Designing a minibinder against an OB-fold protein from Methanotorris

The starting design is a helical minibinder of 73 residues, and modelling cannot settle how it sits on its target. That target is a nucleic acid binding OB-fold protein of the tRNA/helicase type from Methanotorris, or possibly one domain of it. Every structure and binding outcome here comes from computation, and none from experiment.

Target sequence: MYKLKKISEIKDIDEKVAVIGRVKDIGEKIKVEDDSGEILVSLRKNSNDVQLNINSKVLVFGTTKLTPKGIIILGNVVVVDDADEELLMEFEDIIQKLNKKNKIN

Starting design: SEERRRALERLKAEAATLAAAIETRELLVLFYEEFARIIEREERRGILTEEDIERGVSVFFKGAVAFAVRAKQ

A model of the two together, with the target as the first chain:
Amino acid sequence: MYKLKKISEIKDIDEKVAVIGRVKDIGEKIKVEDDSGEILVSLRKNSNDVQLNINSKVLVFGTTKLTPKGIIILGNVVVVDDADEELLMEFEDIIQKLNKKNKIN
Amino acid sequence: SEERRRALERLKAEAATLAAAIETRELLVLFYEEFARIIEREERRGILTEEDIERGVSVFFKGAVAFAVRAKQ
């Protein structure tokens, strides 16, 4: 299952991760930032028709990969600009709690 | 393969069913837990590719975000 992390906490390769952040730059890869750092995201082909803009709030999920420029996320994105902020934060907390349970078990 | 296609369609259907039924914060927690078990099942079977699993996860996450949007009302 995907582990929700702050970008600064992403240290391993081939790990399934999720991050919540804002789009800072859009090129061949998308640069996403949160309050702990920034990371490049490579979107898989056939991602949906979601339009990404600078400053779009996004949930990114995928697998960490090592590149010459460092660790990136290869995966997908969901735009969350219109979501209730309190429920989105609660969703983050739920994911974190479930990730801790899976590690213990 | 045909087995992979059937498994992918089942995963997407299960994700959509769970996500559409999220009407409260408590159901969000319960259905996330159930969906996590479904993903573990498919990972153990080894029939779906990583990309296939991500497609199913995307369906569920979009539904969970849609619930958060509706709750603003």

Each candidate adds mutations to the working design, the best so far, and is compared with it. Mutations are always in the binder.

1. What happens with F61E? The binder's Phe61, in helix 3, has no known partners because the starting design cannot be reliably placed. Result: The candidate ranks worse and is dropped. Its placement is also uncertain, so any cost of trading an aromatic ring for a charge cannot be traced to a contact.

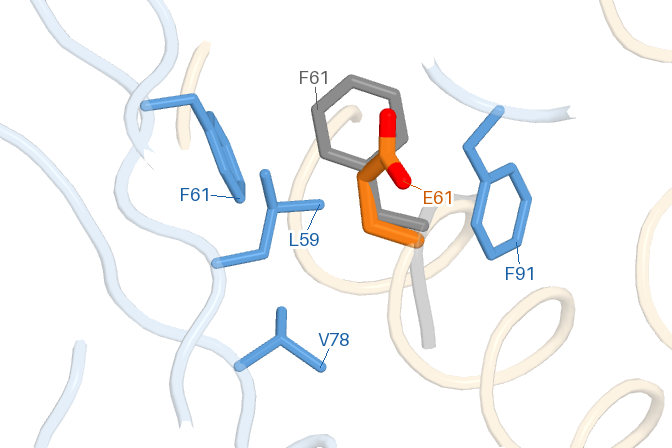
F61E near target Leu59, Phe61, Val78 and Phe91, with the old side chain gray, the new one orange and target residues blue. Throughout, dashed lines are the polar contacts of just the one model drawn; the text goes by what most predictions agree on, which may be fewer bonds.

2. How does E33W/E54K fare? It replaces glutamates in helices 2 and 3, neither with established contacts. Result: Predicted affinity is lower, and the starting design stays. The pair removes negative charge and adds bulk, but with no dependable pose the cause is unclear.

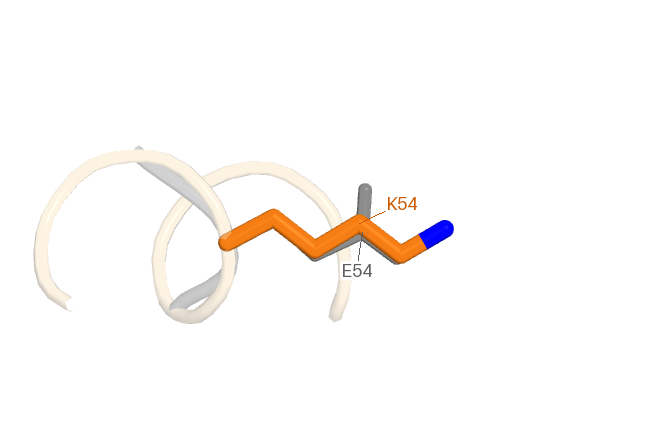
E54K, with the old binder overlaid on the new pose and no target residue close enough to draw.

3. What does Y32S/V69A do? It shrinks Tyr32 in helix 2 and Val69 in helix 3, whose partners are unknown. Result: The candidate scores about level with the starting design and is not kept. The binder's position remains unresolved.

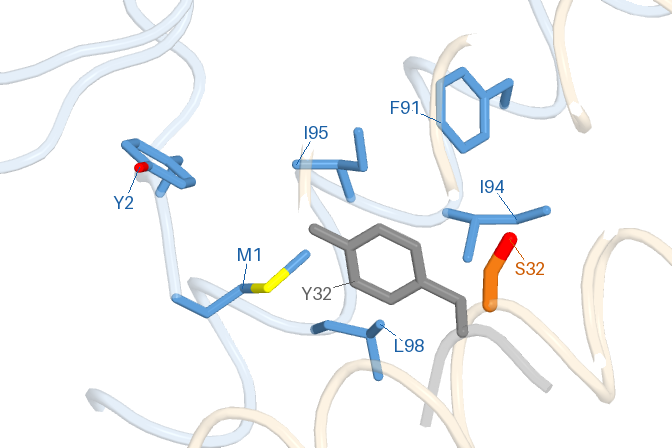
Y32S near target Tyr2, Phe91, Ile94 and Ile95.

4. What follows from L28M/E43R? Leu28 and Glu43 both lie in helix 2, with no contacts that can be trusted. Result: This is a poorer predicted binder, and it is set aside. No reliable interface emerges to show whether the more flexible methionine or the reversed charge is responsible.

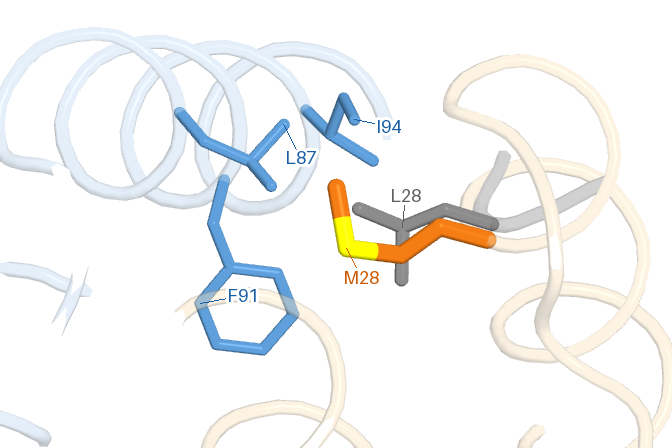
L28M near target Leu87, Phe91 and Ile94.

5. How does E33K/F35D compare? Glu33 and Phe35, in helix 2, likewise have no assigned partners. Result: It scores below the starting design, which is retained. Aspartate is a poor helix former and might unsettle the binder's fold, but the complex is too uncertain to support an explanation.

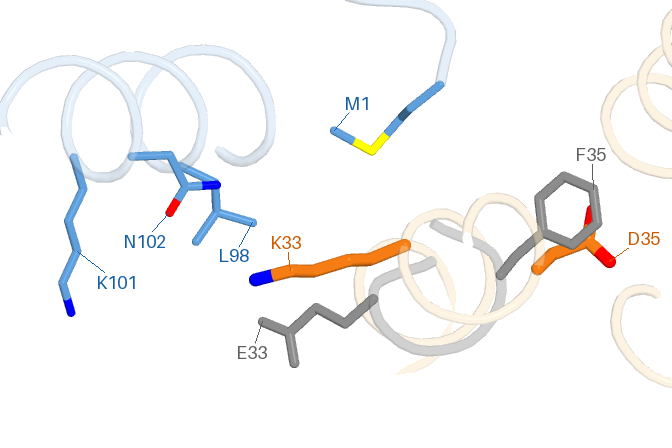
E33K/F35D near target Met1, Leu98, Lys101 and Asn102.

6. What happens with A36N/A68M? It enlarges alanines in helices 2 and 3, neither with a known contact. Result: The candidate ranks far better and becomes the working design, now with a credible pose. Asn36 rests against target Met1 and hydrogen bonds to the backbone of Tyr2. Met68 nestles among target Ala83, Leu87 and Leu88, and its backbone hydrogen bonds to that of Asp84. A long, flexible, nonpolar side chain plausibly suits this hydrophobic patch, though the gain belongs to the pair.

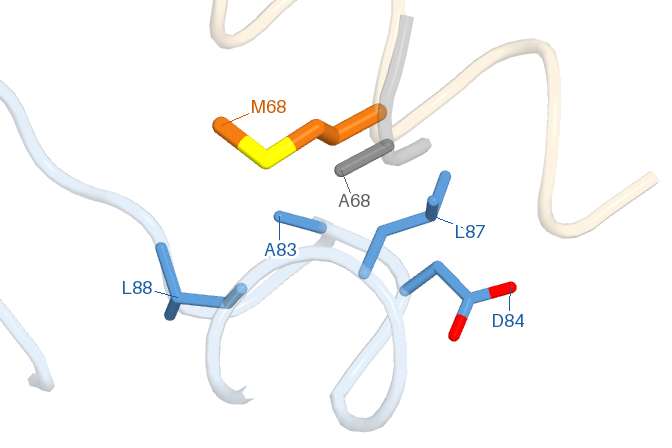
A68M beside target Ala83, Asp84, Leu87 and Leu88.

7. What does S58N do? Ser58, in helix 3, lies against Phe61 on one of the target's strands. Result: Predicted affinity is essentially unchanged, so serine stays. Asn58 touches the same ring, and its amide apparently finds nothing more to gain.

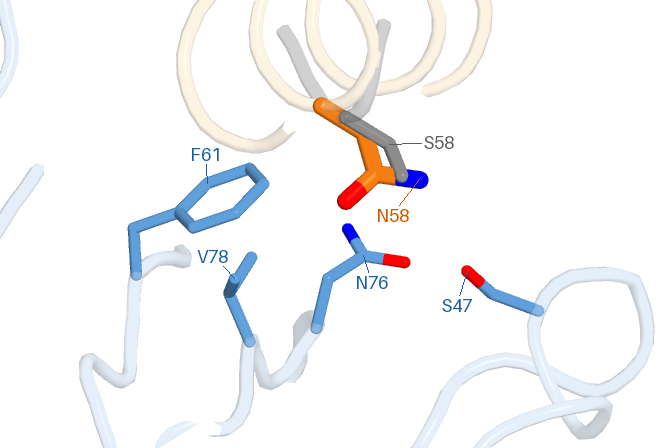
S58N near target Ser47, Phe61, Asn76 and Val78.

8. How does E43Y fare? Glu43, in helix 2, forms a salt bridge with target Lys16. Result: The candidate ranks about the same and is not adopted. Tyr43 leans on target Met1 and Lys16 and hydrogen bonds to Tyr2. Elsewhere, binder Ile39 reaches target Met1, and binder Glu54 meets target Phe61. The new contacts may simply offset the lost charge pair.

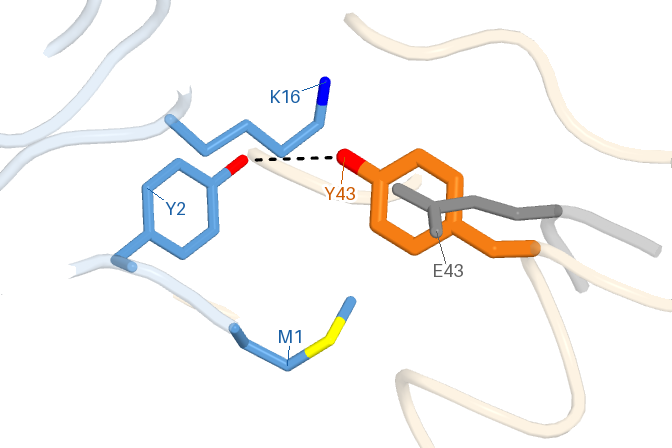
E43Y beside target Met1, Tyr2 and Lys16.

9. What follows from K62F/V65I? In helix 3, Lys62 touches target Val78, while Val65 sits against Val78 and Val80. Result: The design is expected to be a far weaker binder and is discarded. It can no longer be placed reliably. Extra bulk may hold the helix away from these target valines, but either mutation could be the cause.

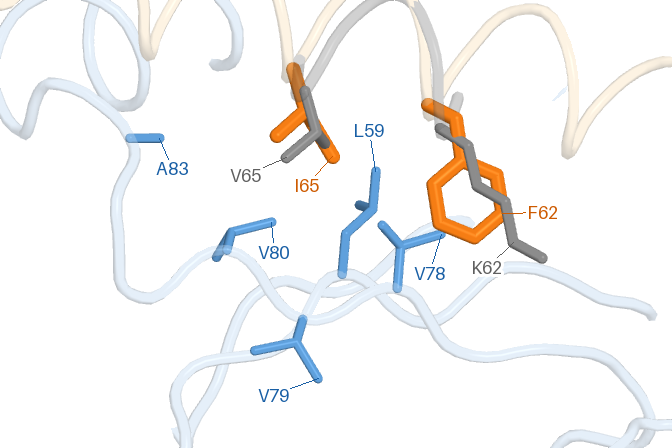
K62F/V65I near target Leu59, Val78, Val80 and Ala83.

10. How does E40D compare? Glu40, in helix 2, only grazes target Met1. Result: There is no real change in rank, and glutamate is retained. The shorter Asp40 hydrogen bonds to the backbone of Met1. A bond at a chain end, probably mobile and exposed to water, may be worth little.

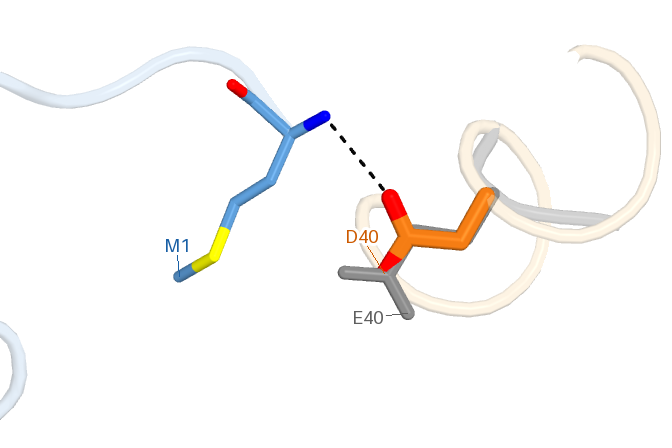
E40D beside target Met1.

11. What happens with Y32P? Tyr32, in helix 2, hydrogen bonds to the backbone of target Tyr2 and contacts Phe91 and Ile95. Result: Predicted affinity is higher, and this becomes the working design. Pro32 sits against target Phe91 and Ile94. Along the same helix, binder Arg25 gains contact with target Glu90, binder Leu28 reaches target Leu87, and binder Glu33 forms a salt bridge with target Lys101. Binder Phe67 loses touch with Leu87. Proline usually strains a helix, but here its compact ring or a local bend may let helix 2 settle along the target's helix. Small size is not shown to be enough, since serine brought no gain in candidate 3, albeit with a second mutation and no settled pose.

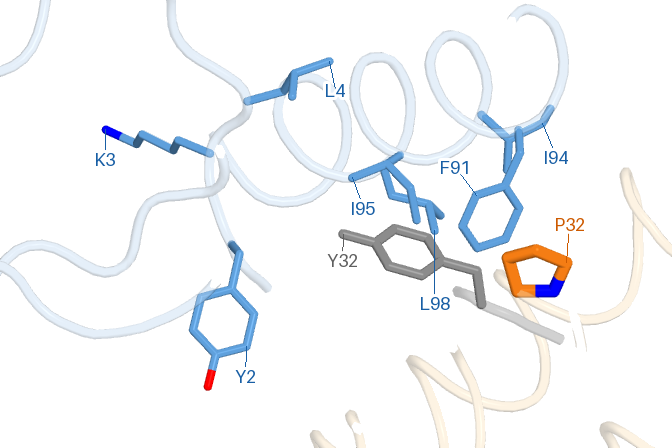
Y32P near target Tyr2, Phe91, Ile94 and Ile95.

12. What does A64N/V65L do? In helix 3, Ala64 lies against target Phe91, and Val65 against Val78 and Val80. Result: The candidate scores far below the working design and is dropped. Its pose becomes uncertain. Both side chains grow, and one turns polar beside an aromatic ring, so crowding or a buried amide could explain the loss.

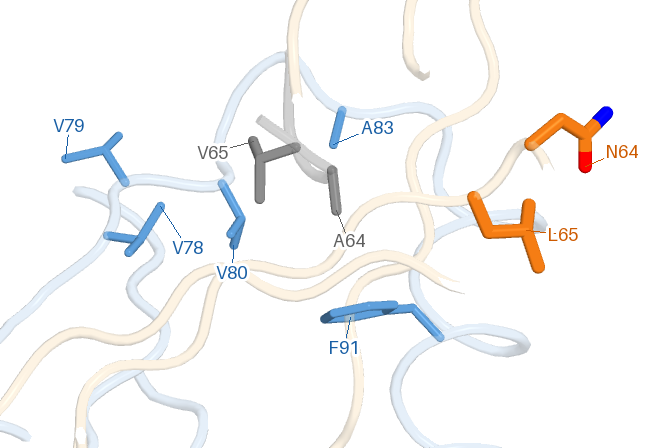
A64N/V65L overlaid on the working design's pose, near target Val78, Val80 and Phe91.

13. How does L28Y/K72H fare? Leu28, in helix 2, contacts target Leu87 and Phe91, and Lys72, in helix 3, touches Asp84. Result: This is a much poorer predicted binder and is not kept. Both positions retain their partners, and Tyr28 adds a hydrogen bond to the backbone of Leu87. Binder Asn36 and Phe67 pick up target Met1 and Leu87, respectively. However, binder Arg25 loses its packing with target Glu90, binder Phe61 leaves target Ile95, and binder Lys62 loses its salt bridge to target Asp49. The larger ring may shift the interface, although histidine also offers less positive charge beside Asp84.

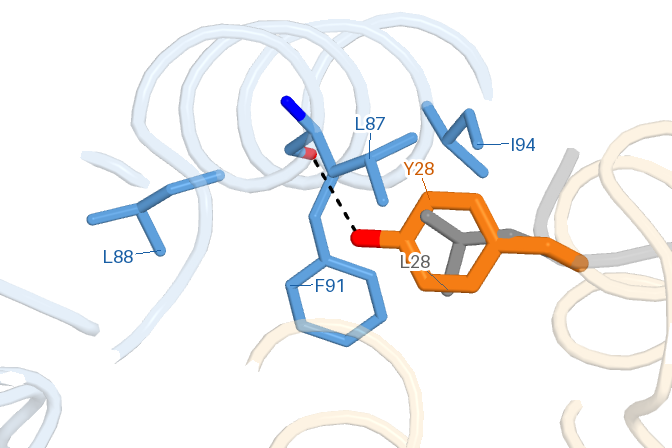
L28Y near target Leu87, Leu88, Phe91 and Ile94.

14. What follows from R25N/K72R? Arg25, in helix 2, lies against target Leu87 and Glu90 and forms a salt bridge with the latter. Lys72, in helix 3, touches target Asp84. Result: Predicted affinity is far lower, so the working design stands. The candidate has no dependable pose. Asparagine lacks both the reach and the charge of arginine, making position 25 a plausible cause, but K72R is not tested separately.

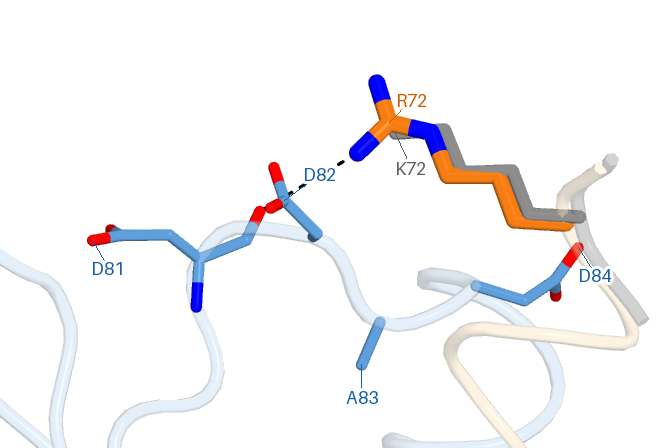
K72R near target Asp81, Asp82, Ala83 and Asp84.

15. How does K62E compare? Lys62, in helix 3, forms a salt bridge with target Asp49 and touches Val78. Result: The two designs score about equally, and lysine stays. Glu62 keeps the Val78 contact without the salt bridge, while binder Phe61 loses contact with target Ile95. Tolerance of a reversed charge suggests that this bridge contributes little.

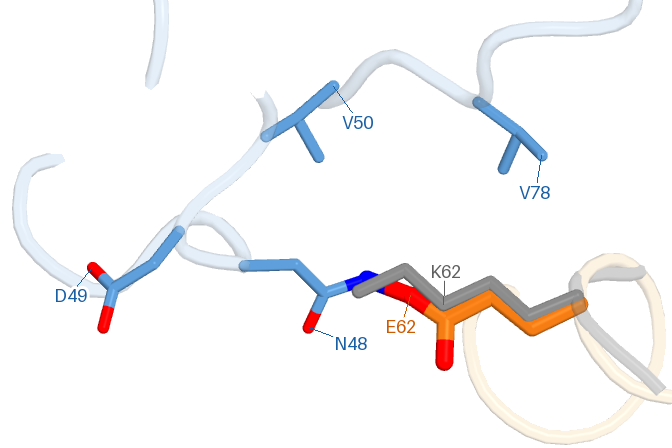
K62E near target Asn48, Asp49 and Val78.

16. What happens with E40Q/V65M? Glu40, in helix 2, now just brushes target Asn102, and Val65, in helix 3, rests on Val78 and Val80. Result: The candidate is expected to be a weaker binder and is set aside. Gln40 hydrogen bonds to Asn102, and Met65 still meets both valines. However, binder Ser58 parts from target Phe61, and binder Lys62 from target Asp49 and Val78. Methionine may lift helix 3 off the strands. That would fit the losses with isoleucine and leucine at 65, though each comes with another mutation.

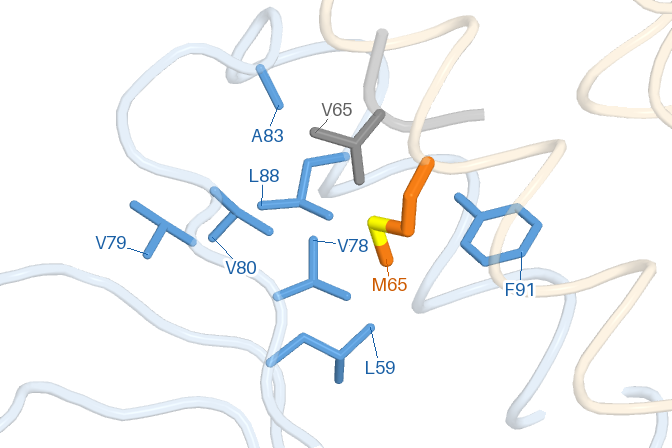
V65M near target Leu59, Val78, Val80 and Leu88.

17. What does A64E do? Ala64, in helix 3, presents its methyl group to target Phe91. Result: The candidate ranks far worse, and alanine is retained. The binder's placement becomes unreliable, this time through a single mutation. Together with the asparagine in candidate 12, this suggests that the spot beside Phe91 has little tolerance for a larger, polar side chain.

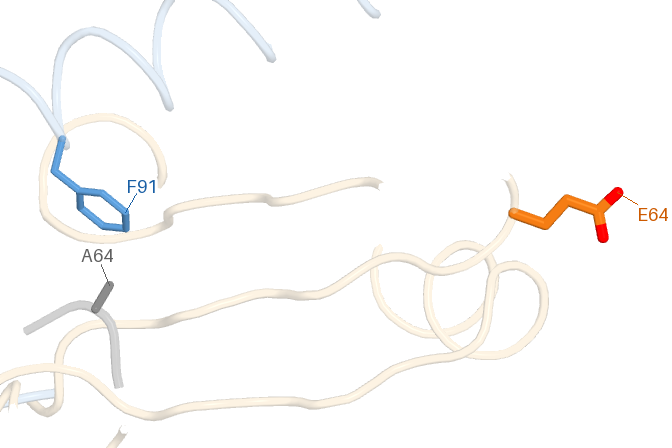
A64E overlaid on the working design's pose, beside target Phe91.

18. How does E54W/V69N fare? In helix 3, Glu54 lies against target Arg44, forms a salt bridge with it and hydrogen bonds to Asn76. Val69 touches the target loop at Asp82 and Ala83. Result: It scores far below the working design and is discarded. Modelling no longer settles on a pose. Tryptophan cannot replace the charge pair, and asparagine makes a nonpolar contact polar, so either or both may be responsible.

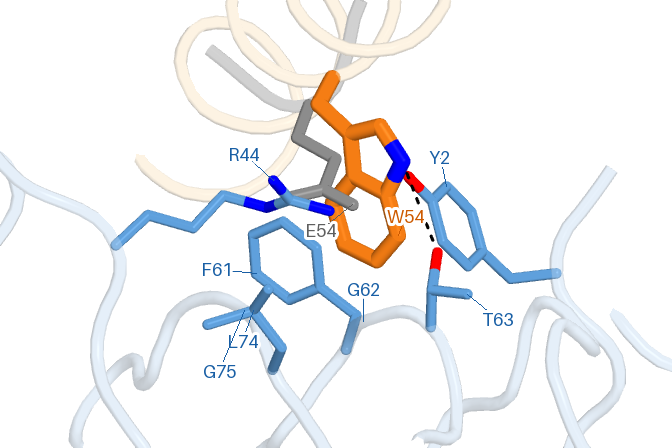
E54W near target Tyr2, Arg44, Phe61 and Thr63.

19. What follows from V29R/V57Y? Val29, in helix 2, touches target Ile94, and Val57, in helix 3, contacts target Tyr2 and Phe61. Result: This is a better predicted binder and becomes the working design. Arg29 keeps the Ile94 contact. Tyr57 retains both aromatic partners and also reaches target Met1, hydrogen bonding to its backbone. Binder Arg25 gains a salt bridge with target Glu86, and binder Asn36 touches Met1, while binder Ser58 and Phe61 lose contact with target Phe61 and Ile95, respectively. Tyrosine plausibly fills the aromatic site more fully than valine, but neither mutation can be credited alone.

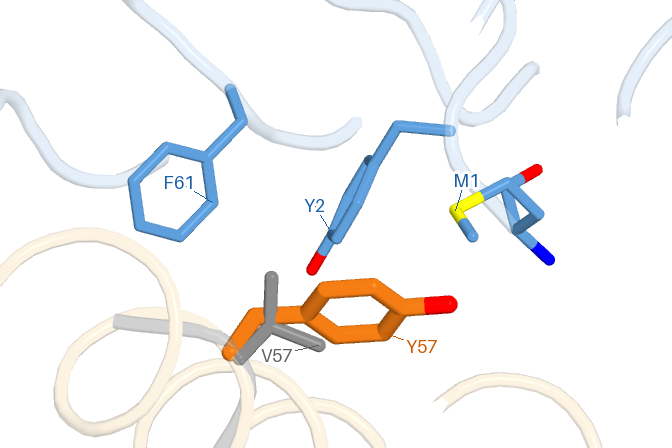
V57Y beside target Met1, Tyr2 and Phe61.

The best design overall is candidate 19, which carries V29R/Y32P/A36N/V57Y/A68M. It ranks far better than the starting design, and its interface is predicted with confidence.

Final design: SEERRRALERLKAEAATLAAAIETRELLRLFPEEFNRIIEREERRGILTEEDIERGYSVFFKGAVAFMVRAKQ

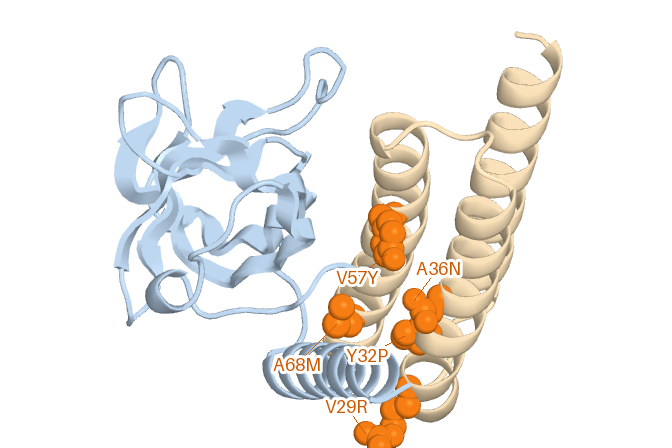
The whole final complex, with the target pale blue, the binder pale orange and side chains that differ from the start as orange spheres.

Against this target, the predictions favor two helices covering a hydrophobic surface centered on target Phe91. Binder Leu28, Pro32, Phe60, Phe61, Ala64 and Met68 all meet that ring, and binder Phe61 also reaches the strands at target Leu59 and Phe61. Compact side chains are favored at binder positions 32, 64 and 65, namely proline, alanine and valine, with the evidence clearest for the two tested alone, 32 and 64. Larger residues appear in the improved pairs: methionine at 68 for the patch around target Ala83, Leu87 and Leu88, and tyrosine at 57 for target Met1, Tyr2 and Phe61. Their companion mutations place Asn36 against target Met1 and Arg29 against target Ile94.

Around this core, the modelled interface uses complementary charges. Binder Arg25 pairs with target Glu86 and Glu90, binder Glu54 with target Arg44, and binder Glu33 with target Lys101. Binder positions 40, 43, 58 and 62 each tolerate a single substitution with little predicted effect, so an added hydrogen bond or lost salt bridge there need not matter.

The predictions argue against glutamate at binder positions 61 and 64. Less firmly, because the mutations come in pairs, they disfavor enlarging Val65, adding an aromatic ring at 28 or 62, and giving up the charges of Arg25 or Glu54.